Student: The target is 1,4-alpha-glucan branching enzyme, possibly just one domain of it: MAEAKTTTNHDEIRQWVEARGGRPTVVEGTEGKDGEGLLRIDFAEPDDKLQPIDWDTFFKTFDDRDLAFLHQDKTAGGKPSRFFKFVRRDAETQRG

The starting binder is a nanobody: DVQLVESGGGLVHPGGSLRLSCAASGRTFSIEFMGWFRQAPGKDREFVAAIYWSSGSTYYADSVQGRFTISRDNDKNSVYLQMNSLKPEDTAVYYCAAFADGDGDDYGVLDIYWGRGTQVTVSS

Backbone model:
């Protein structure tokens, strides 16, 4: 039940996030000239620390930084999980 | 609940190098990324560099790209900033930051922890 999965598929990530009420953001003050910054998925009430971005910007930055999305679908208790991490794309991720 | 201690600041001539260190303690298991910000007198605090804790992926502000290198030691819960080709414009107090998730029902809510800062002065 507490099994985690890793993906680089944009639609899978978006669907997982939106199903849990999440949205794509960057950490306030880290934005560069092209609008990219430190990526974060935000599940909370509006937060001054995080600036919402569109999914196109999120996924461009995600791909450019060779990130993968590690996520847990359900907690050990069987409820939807909000656990995620940005991890490195590697041979294990590519084979899986 | 995360404590951050910076070190390695000092006075150097233009073109010189310094290496900053930041050690994290406390509830370090929740850290998503760590990084460095800086604040020069009379200016707003600005982003310098960050590293994603799990992936090791790095991100730099345009003004330091190619001159600064951020790295990590997960076993020591520490992050480092190697600063090369220093310029007077790099003069600032450098702050370590840790960005961490809350526990339980607060997972997915970002908390930010700051160190007290270390002075870097680049002067001819």
């Amino acid at each position: 039940m507490a099994e985690a999965k890793t993906t680089t598929n944009h639609d899978e990530i978006r669907q997982w996030v939106e199903a849990r009420g999440g949205r794509p953001t960057v950490v306030e003050g880290t934005e560069g000239k092209d609008g990219e910054g430190l990526l974060r998925i935000d599940f909370a009430e509006p937060d001054d620390k995080l600036q919402p971005i569109d999914w196109d910007t999120f996924f461009k930055t995600f791909d450019d930084r060779d990130l993968a999305f590690l996520h847990q679908d359900k907690t050990a208790g069987g409820k939807p999980s909000r656990f995620f991490k940005f991890v490195r794309r590697d041979a294990e991720t590519q084979r899986g | 609940d995360v404590q951050l201690v910076e070190s390695g600041g000092g006075l150097v001539h233009p073109g010189g190098s310094l290496r900053l260190s930041c050690a994290a303690s406390g509830r370090t298991f929740s850290i998503e990324f760590m990084g460095w910000f800086r604040q020069a007198p009379g200016k707003d605090r600005e982003f310098v560099a960050a590293i994603y804790w799990s992936s090791g992926s790095t991100y730099y502000a345009d003004s330091v790209q190619g001159r600064f290198t951020i790295s990590r030691d997960n076993d020591k819960n520490s992050v480092y900033l190697q600063m090369n080709s220093l310029k007077p414009e790099d003069t600032a107090v450098y702050y370590c930051a840790a960005f961490a998730d809350g526990d339980g029902d607060d997972y997915g809510v970002l908390d930010i922890y700051w160190g007290r800062g270390t002075q870097v002065t680049v002067s001819s």

How does it sit?

Tutor: All structures and binding changes here are computed predictions, and no measurement confirms them. Numbering runs sequentially along each chain, without an antibody scheme. The binder's CDR1 and CDR2 cover target L38, with CDR2 also reaching the target's T30 loop and helical R65. Binder E32 and D101 form salt bridges with target R40, while CDR3 extends to target K49 and R82 through F84.

Student: The first step swaps Y to W at position 52 and D to Y at position 101. Y52 packs against target L38 and F86 and hydrogen-bonds to the L39 backbone; D101 pairs with target R40.

Tutor: This is expected to hurt badly, and no reliable pose emerges. Losing either the tyrosine hydroxyl or the salt bridge could be responsible. The starting design remains the parent sequence.

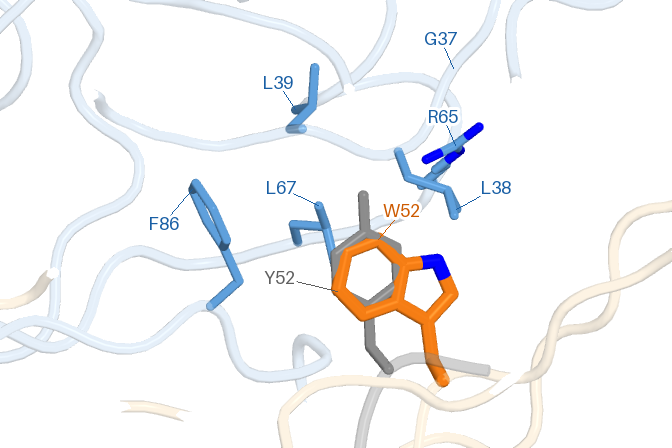
Y to W at position 52 near target L38, L39 and F86, with the old side chain gray, the new one orange and target residues blue. The close-ups each come from a single predicted structure, whose polar contacts are dashed; the text goes by what most predictions agree on, which may be fewer bonds.

Student: What about E to Y at position 32, replacing the other partner of target R40, with Y to F at position 52?

Tutor: The pair is computed to be strongly unfavorable, again without a dependable pose. Phenylalanine keeps the ring but cannot hydrogen-bond to target L39, which may matter, although the other swap clouds the picture.

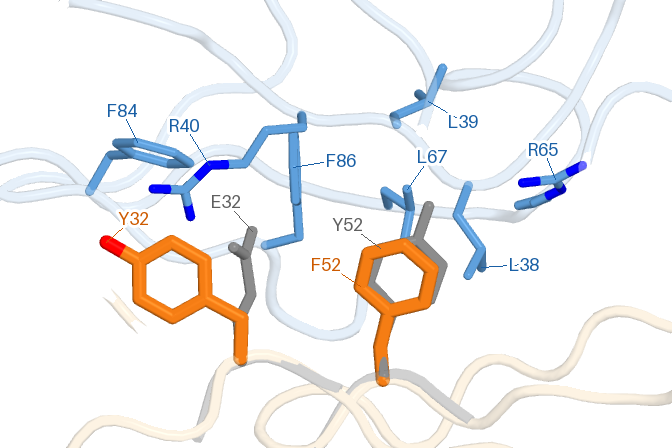
Y to F at position 52 and E to Y at position 32, overlaid on the parent pose near target L39, R40 and F86.

Student: Next come E to S at position 32 and Y to W at position 107. E32 pairs with target R40; Y107 lies against target R82 and F83 and bonds to the F84 backbone.

Tutor: These are expected to help, and both enter the parent sequence. S32 hydrogen-bonds to target R40. W107 keeps tyrosine's contacts and adds packing on target F84 and K85. The broader ring plausibly covers that patch better, though this step cannot divide the credit.

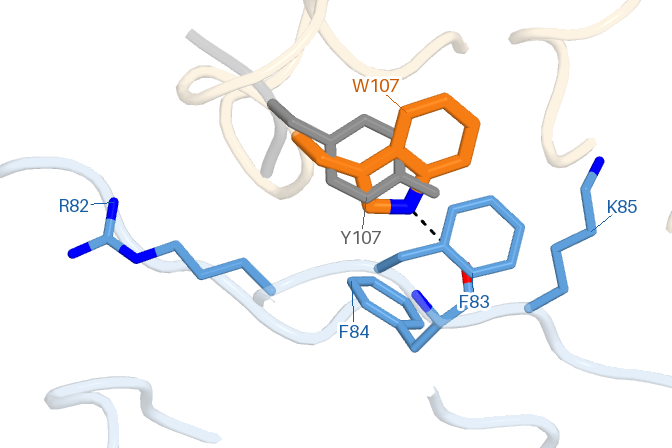
Y to W at position 107 beside target R82, F83, F84 and K85.

Student: And Y to S at position 59? The tyrosine bonds to the backbone of target T30 and G32 and rests against T30, G37, L38 and R65.

Tutor: That is computed to be favorable, so S59 is carried forward. Serine hydrogen-bonds to target R65, and binder D62 now touches target K33. The contacts do not readily explain why giving up so much packing is an improvement.

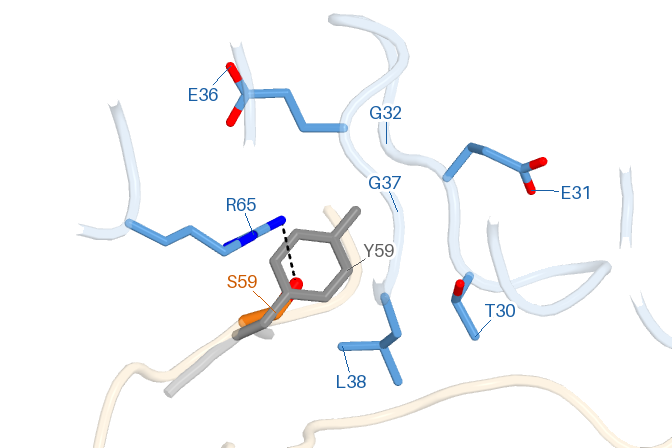
Y to S at position 59 among target T30, G32, L38 and R65.

Student: Suppose we swap S to E at position 32 and L to R at position 110. S32 bonds to target R40, and L110 nestles against target R40, K49 and L50.

Tutor: Expect that to hurt considerably; neither swap stays. E32 regains its salt bridge, and R110 bonds to the target I41 backbone, but it also brings a positive charge close to target R40. Repulsion is a likely cost.

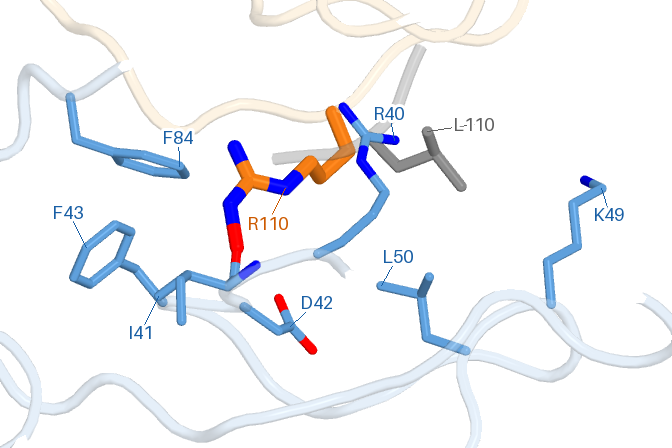
L to R at position 110 near target R40, I41, K49 and L50.

Student: How about Y to K at position 52 alone? Here the tyrosine touches target L38, R65, L67 and F86 and bonds to the L39 backbone.

Tutor: It is computed to be highly unfavorable, with no trustworthy pose. A flexible, charged lysine probably cannot replace a ring that fills a largely hydrophobic site while placing a hydroxyl against the backbone.

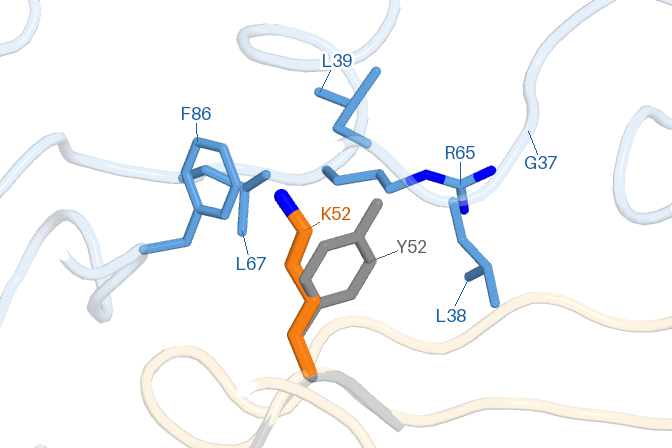
Y to K at position 52, overlaid on the parent pose near target L38, L39, L67 and F86.

Student: Binder A100 only grazes target R40. What does A to D at position 100 do?

Tutor: It is expected to hurt a great deal. D100 bonds to target R40 through its own backbone, and binder D101 gains a salt bridge with target K85. Those gains do not explain the result; perhaps another acid is awkward in this already acidic loop.

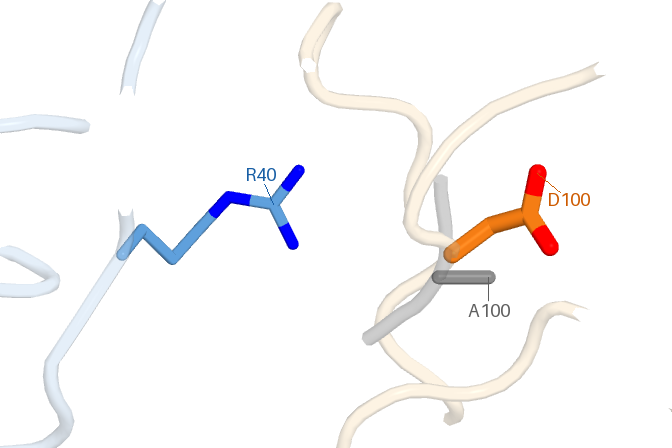
A to D at position 100 beside target R40.

Student: Now S to G at position 55 and S to L at position 59. S55 rests on target V87 and R88, while S59 bonds to target R65.

Tutor: Together they are computed to be unfavorable, so both serines stay. G55 hardly reaches target R88, and L59 trades the hydrogen bond for packing on target G37 and L38. Either loss could account for it.

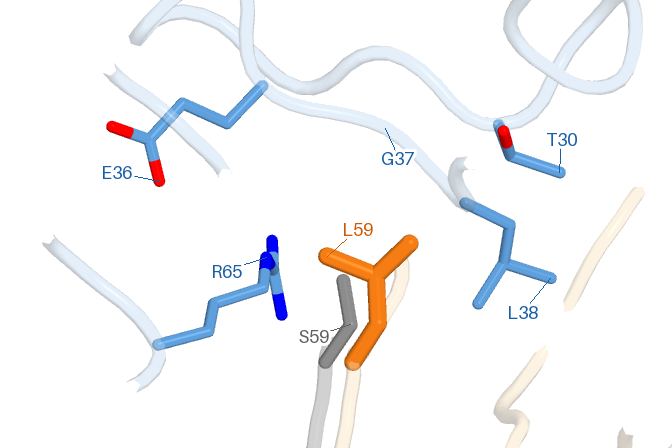
S to L at position 59 near target G37, L38 and R65.

Student: What if L to R at position 110 comes by itself, replacing the leucine against target R40, K49 and L50?

Tutor: Even alone, it is expected to hurt severely. R110 again bonds to the target I41 backbone and sits close to R40. The pose shifts, and binder S32 and W107 lose their hydrogen bonds to target R40 and F84. That supports repulsion as an explanation, perhaps compounded by leucine's lost packing.

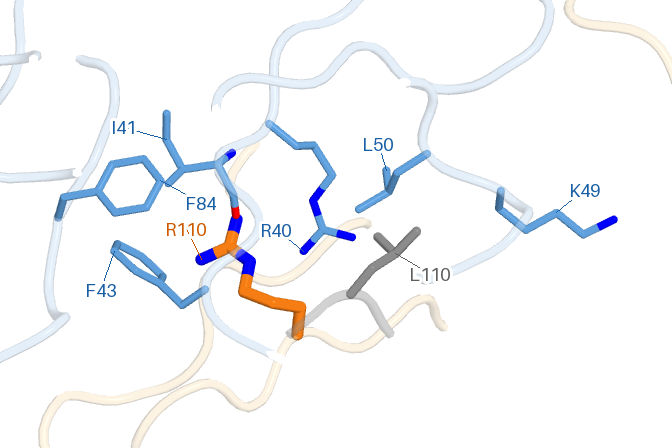
L to R at position 110 beside target R40, I41 and L50.

Student: Take F to N at position 29 with G to V at position 108. F29 packs against target F83 and K85, its backbone bonding to K85; G108 shares a backbone hydrogen bond with target F43.

Tutor: The combination is computed to be very unfavorable, and no pose can be trusted. Asparagine removes an aromatic surface, while valine may crowd a close backbone approach. Their effects cannot be separated.

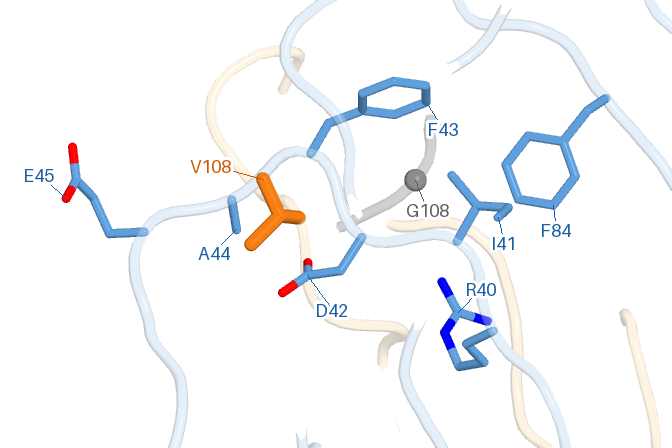
G to V at position 108, overlaid on the parent pose near target R40, F43 and F84.

Student: Then Y to M at position 52 and W to Q at position 107? Y52 occupies the site by target L38 and F86, and W107 covers target R82 through K85.

Tutor: These are expected to hurt greatly, leaving no credible pose. Both replace a rigid aromatic ring with a flexible chain, which probably weakens the packing at both sites.

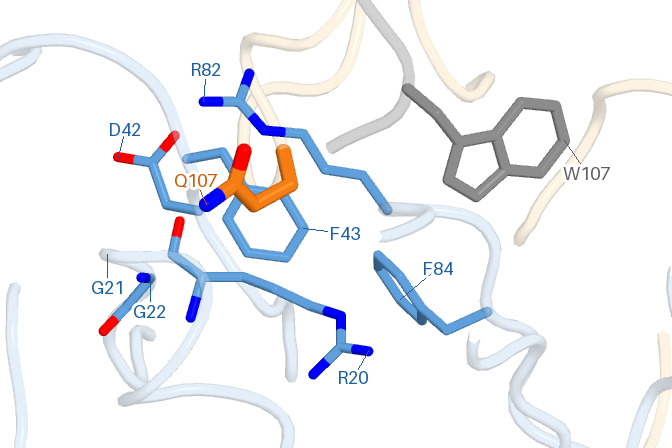
W to Q at position 107, overlaid on the parent pose near target F43, R82 and F84.

Student: What about just W to Y at position 107, where tryptophan spans target R82 through K85 and bonds to the F84 backbone?

Tutor: The reversal is computed to be unfavorable, so W107 stays. Tyrosine keeps the hydrogen bond and the packing on target F83 and F84, but loses R82 and K85. This isolates a benefit of tryptophan, probably its wider coverage.

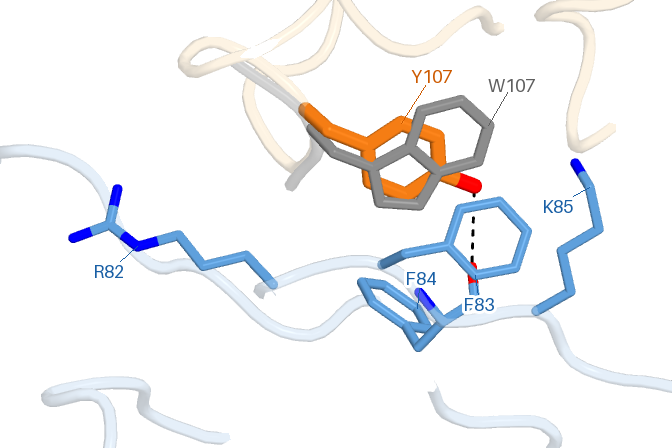
W to Y at position 107 against target R82, F83, F84 and K85.

Student: Suppose W to Y at position 107 comes with A to E at position 100, the alanine that skims target R40.

Tutor: That pairing is expected to hurt heavily, and it yields no reliable pose. Since tyrosine alone costs less, glutamate probably adds harm, echoing aspartate at the same position.

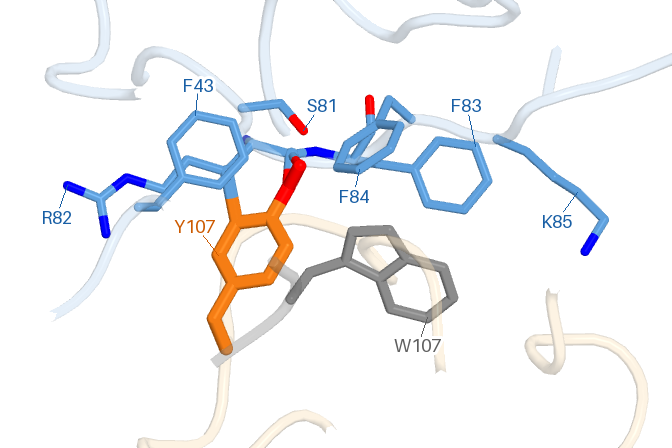
W to Y at position 107 near target F43, R82, F83 and F84.

Student: Next are F to S at position 33 and S to W at position 59. F33 lies against target V27, L38 and R40, and S59 bonds to target R65.

Tutor: This is computed to be favorable, and both join the parent sequence. S33 touches only target L38, which binder F99 now also reaches. W59 bonds to the target T30 backbone and packs against E36, G37 and R65. The smaller residue may make room for the larger, but neither can claim the gain alone.

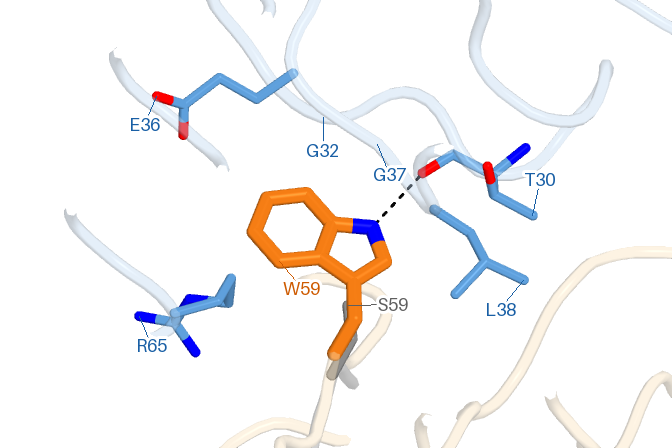
S to W at position 59 among target T30, E36, G37 and R65.

Student: How do W to Y at position 59 and L to I at position 110 fare? W59 sits between the target's T30 loop and R65; L110 now touches target R40 and L50.

Tutor: They are expected to hurt, so the parent sequence stands. Y59 bonds to the backbone of target T30, G32 and E36, and I110 adds contact with target K49. Binder T58 loses its backbone bond to target R65, but the contacts offer no clear explanation. Extra hydrogen bonds need not improve a prediction.

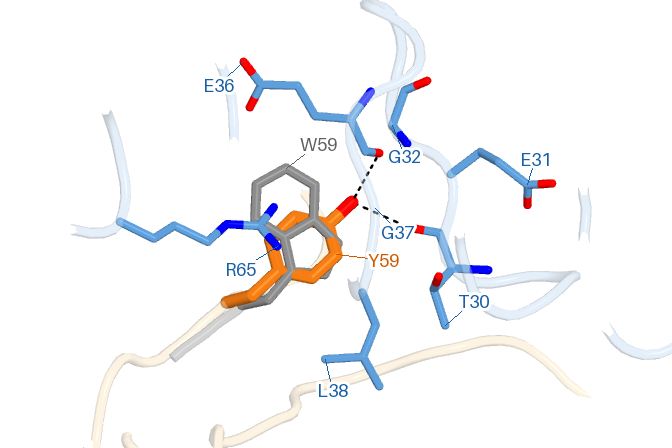
W to Y at position 59 near target T30, G32, E36 and R65.

Student: Consider S to D at position 55, which rests on target V87 and R88, with L to Y at position 110, beside target R40 and L50.

Tutor: The result is computed to be sharply unfavorable, without a convincing pose. Aspartate may be costly to bury against valine despite the nearby arginine, or tyrosine may be too bulky for leucine's place.

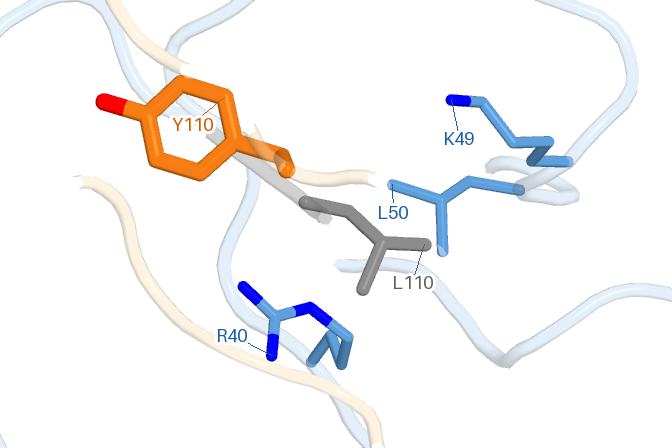
L to Y at position 110, overlaid on the parent pose near target R40, K49 and L50.

Student: And V to S at position 109 with L to P at position 110? The valine contacts target A44, and the leucine target R40 and L50.

Tutor: Those are expected to hurt, and neither is kept. S109 makes no lasting target contact, and P110 just brushes target R40. Binder S32 and W107 also lose their hydrogen bonds. Reduced packing or proline's backbone constraint may unsettle CDR3.

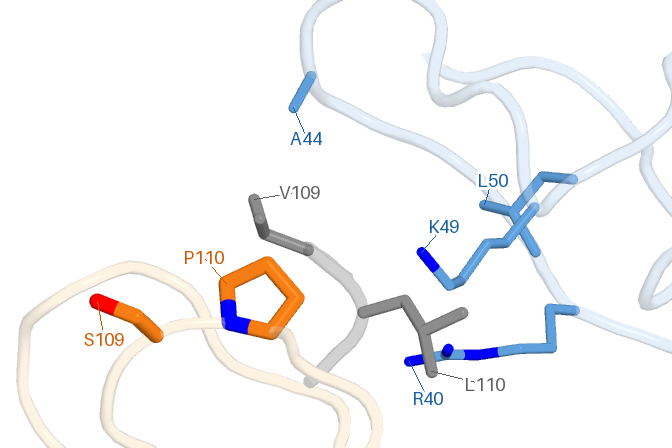
L to P at position 110 and V to S at position 109 near target R40, A44 and L50.

Student: What about F to Y at position 29 and V to T at position 109? F29 touches target F83 and K85, and V109 target A44.

Tutor: The pair is computed to be roughly neutral, leaving the parent sequence unchanged. Y29 keeps target F83 but loses K85, while T109 still meets target A44. Similar shapes seem to accommodate the added hydroxyls.

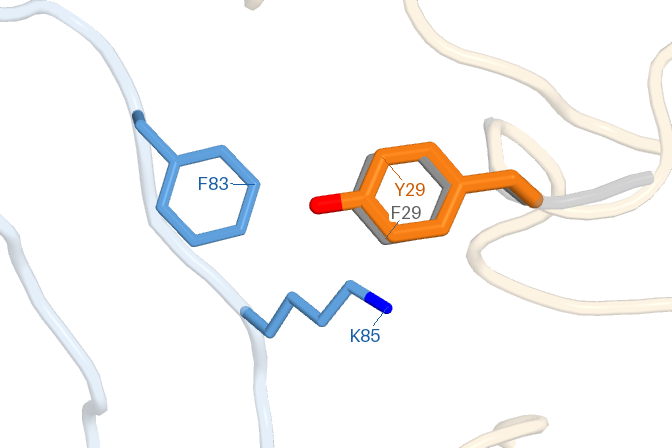
F to Y at position 29 beside target F83 and K85.

Student: Which design comes out best overall?

Tutor: The one carrying E to S at position 32, F to S at position 33, Y to W at position 59 and Y to W at position 107: DVQLVESGGGLVHPGGSLRLSCAASGRTFSISSMGWFRQAPGKDREFVAAIYWSSGSTWYADSVQGRFTISRDNDKNSVYLQMNSLKPEDTAVYYCAAFADGDGDDWGVLDIYWGRGTQVTVSS

It is predicted to be far better than the start, with a confidently modelled interface.

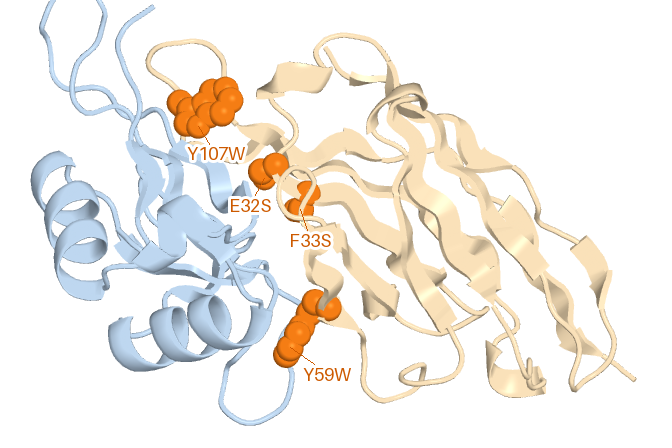
The final complex, with the target pale blue, the binder pale orange and side chains that differ from the start as orange spheres.

Student: So what does this target want from a binder?

Tutor: The predictions favor aromatic residues that both pack and hydrogen-bond to the target's backbone: Y52 at target L38, L39 and F86, W107 across target R82 to F84, and W59, in the company of S33, between target T30 and R65. Around target R40, they favor a small polar S32, the retained acid D101 and hydrophobic L110. The best design also keeps S55 against target V87 and G108 against the target F43 backbone, though neither was tested alone.

They disfavor arginine at binder position 110, acids at 100 and replacing Y52, although only lysine was tried there by itself. Throughout, they favor a suitable shape and charge over simply adding contacts.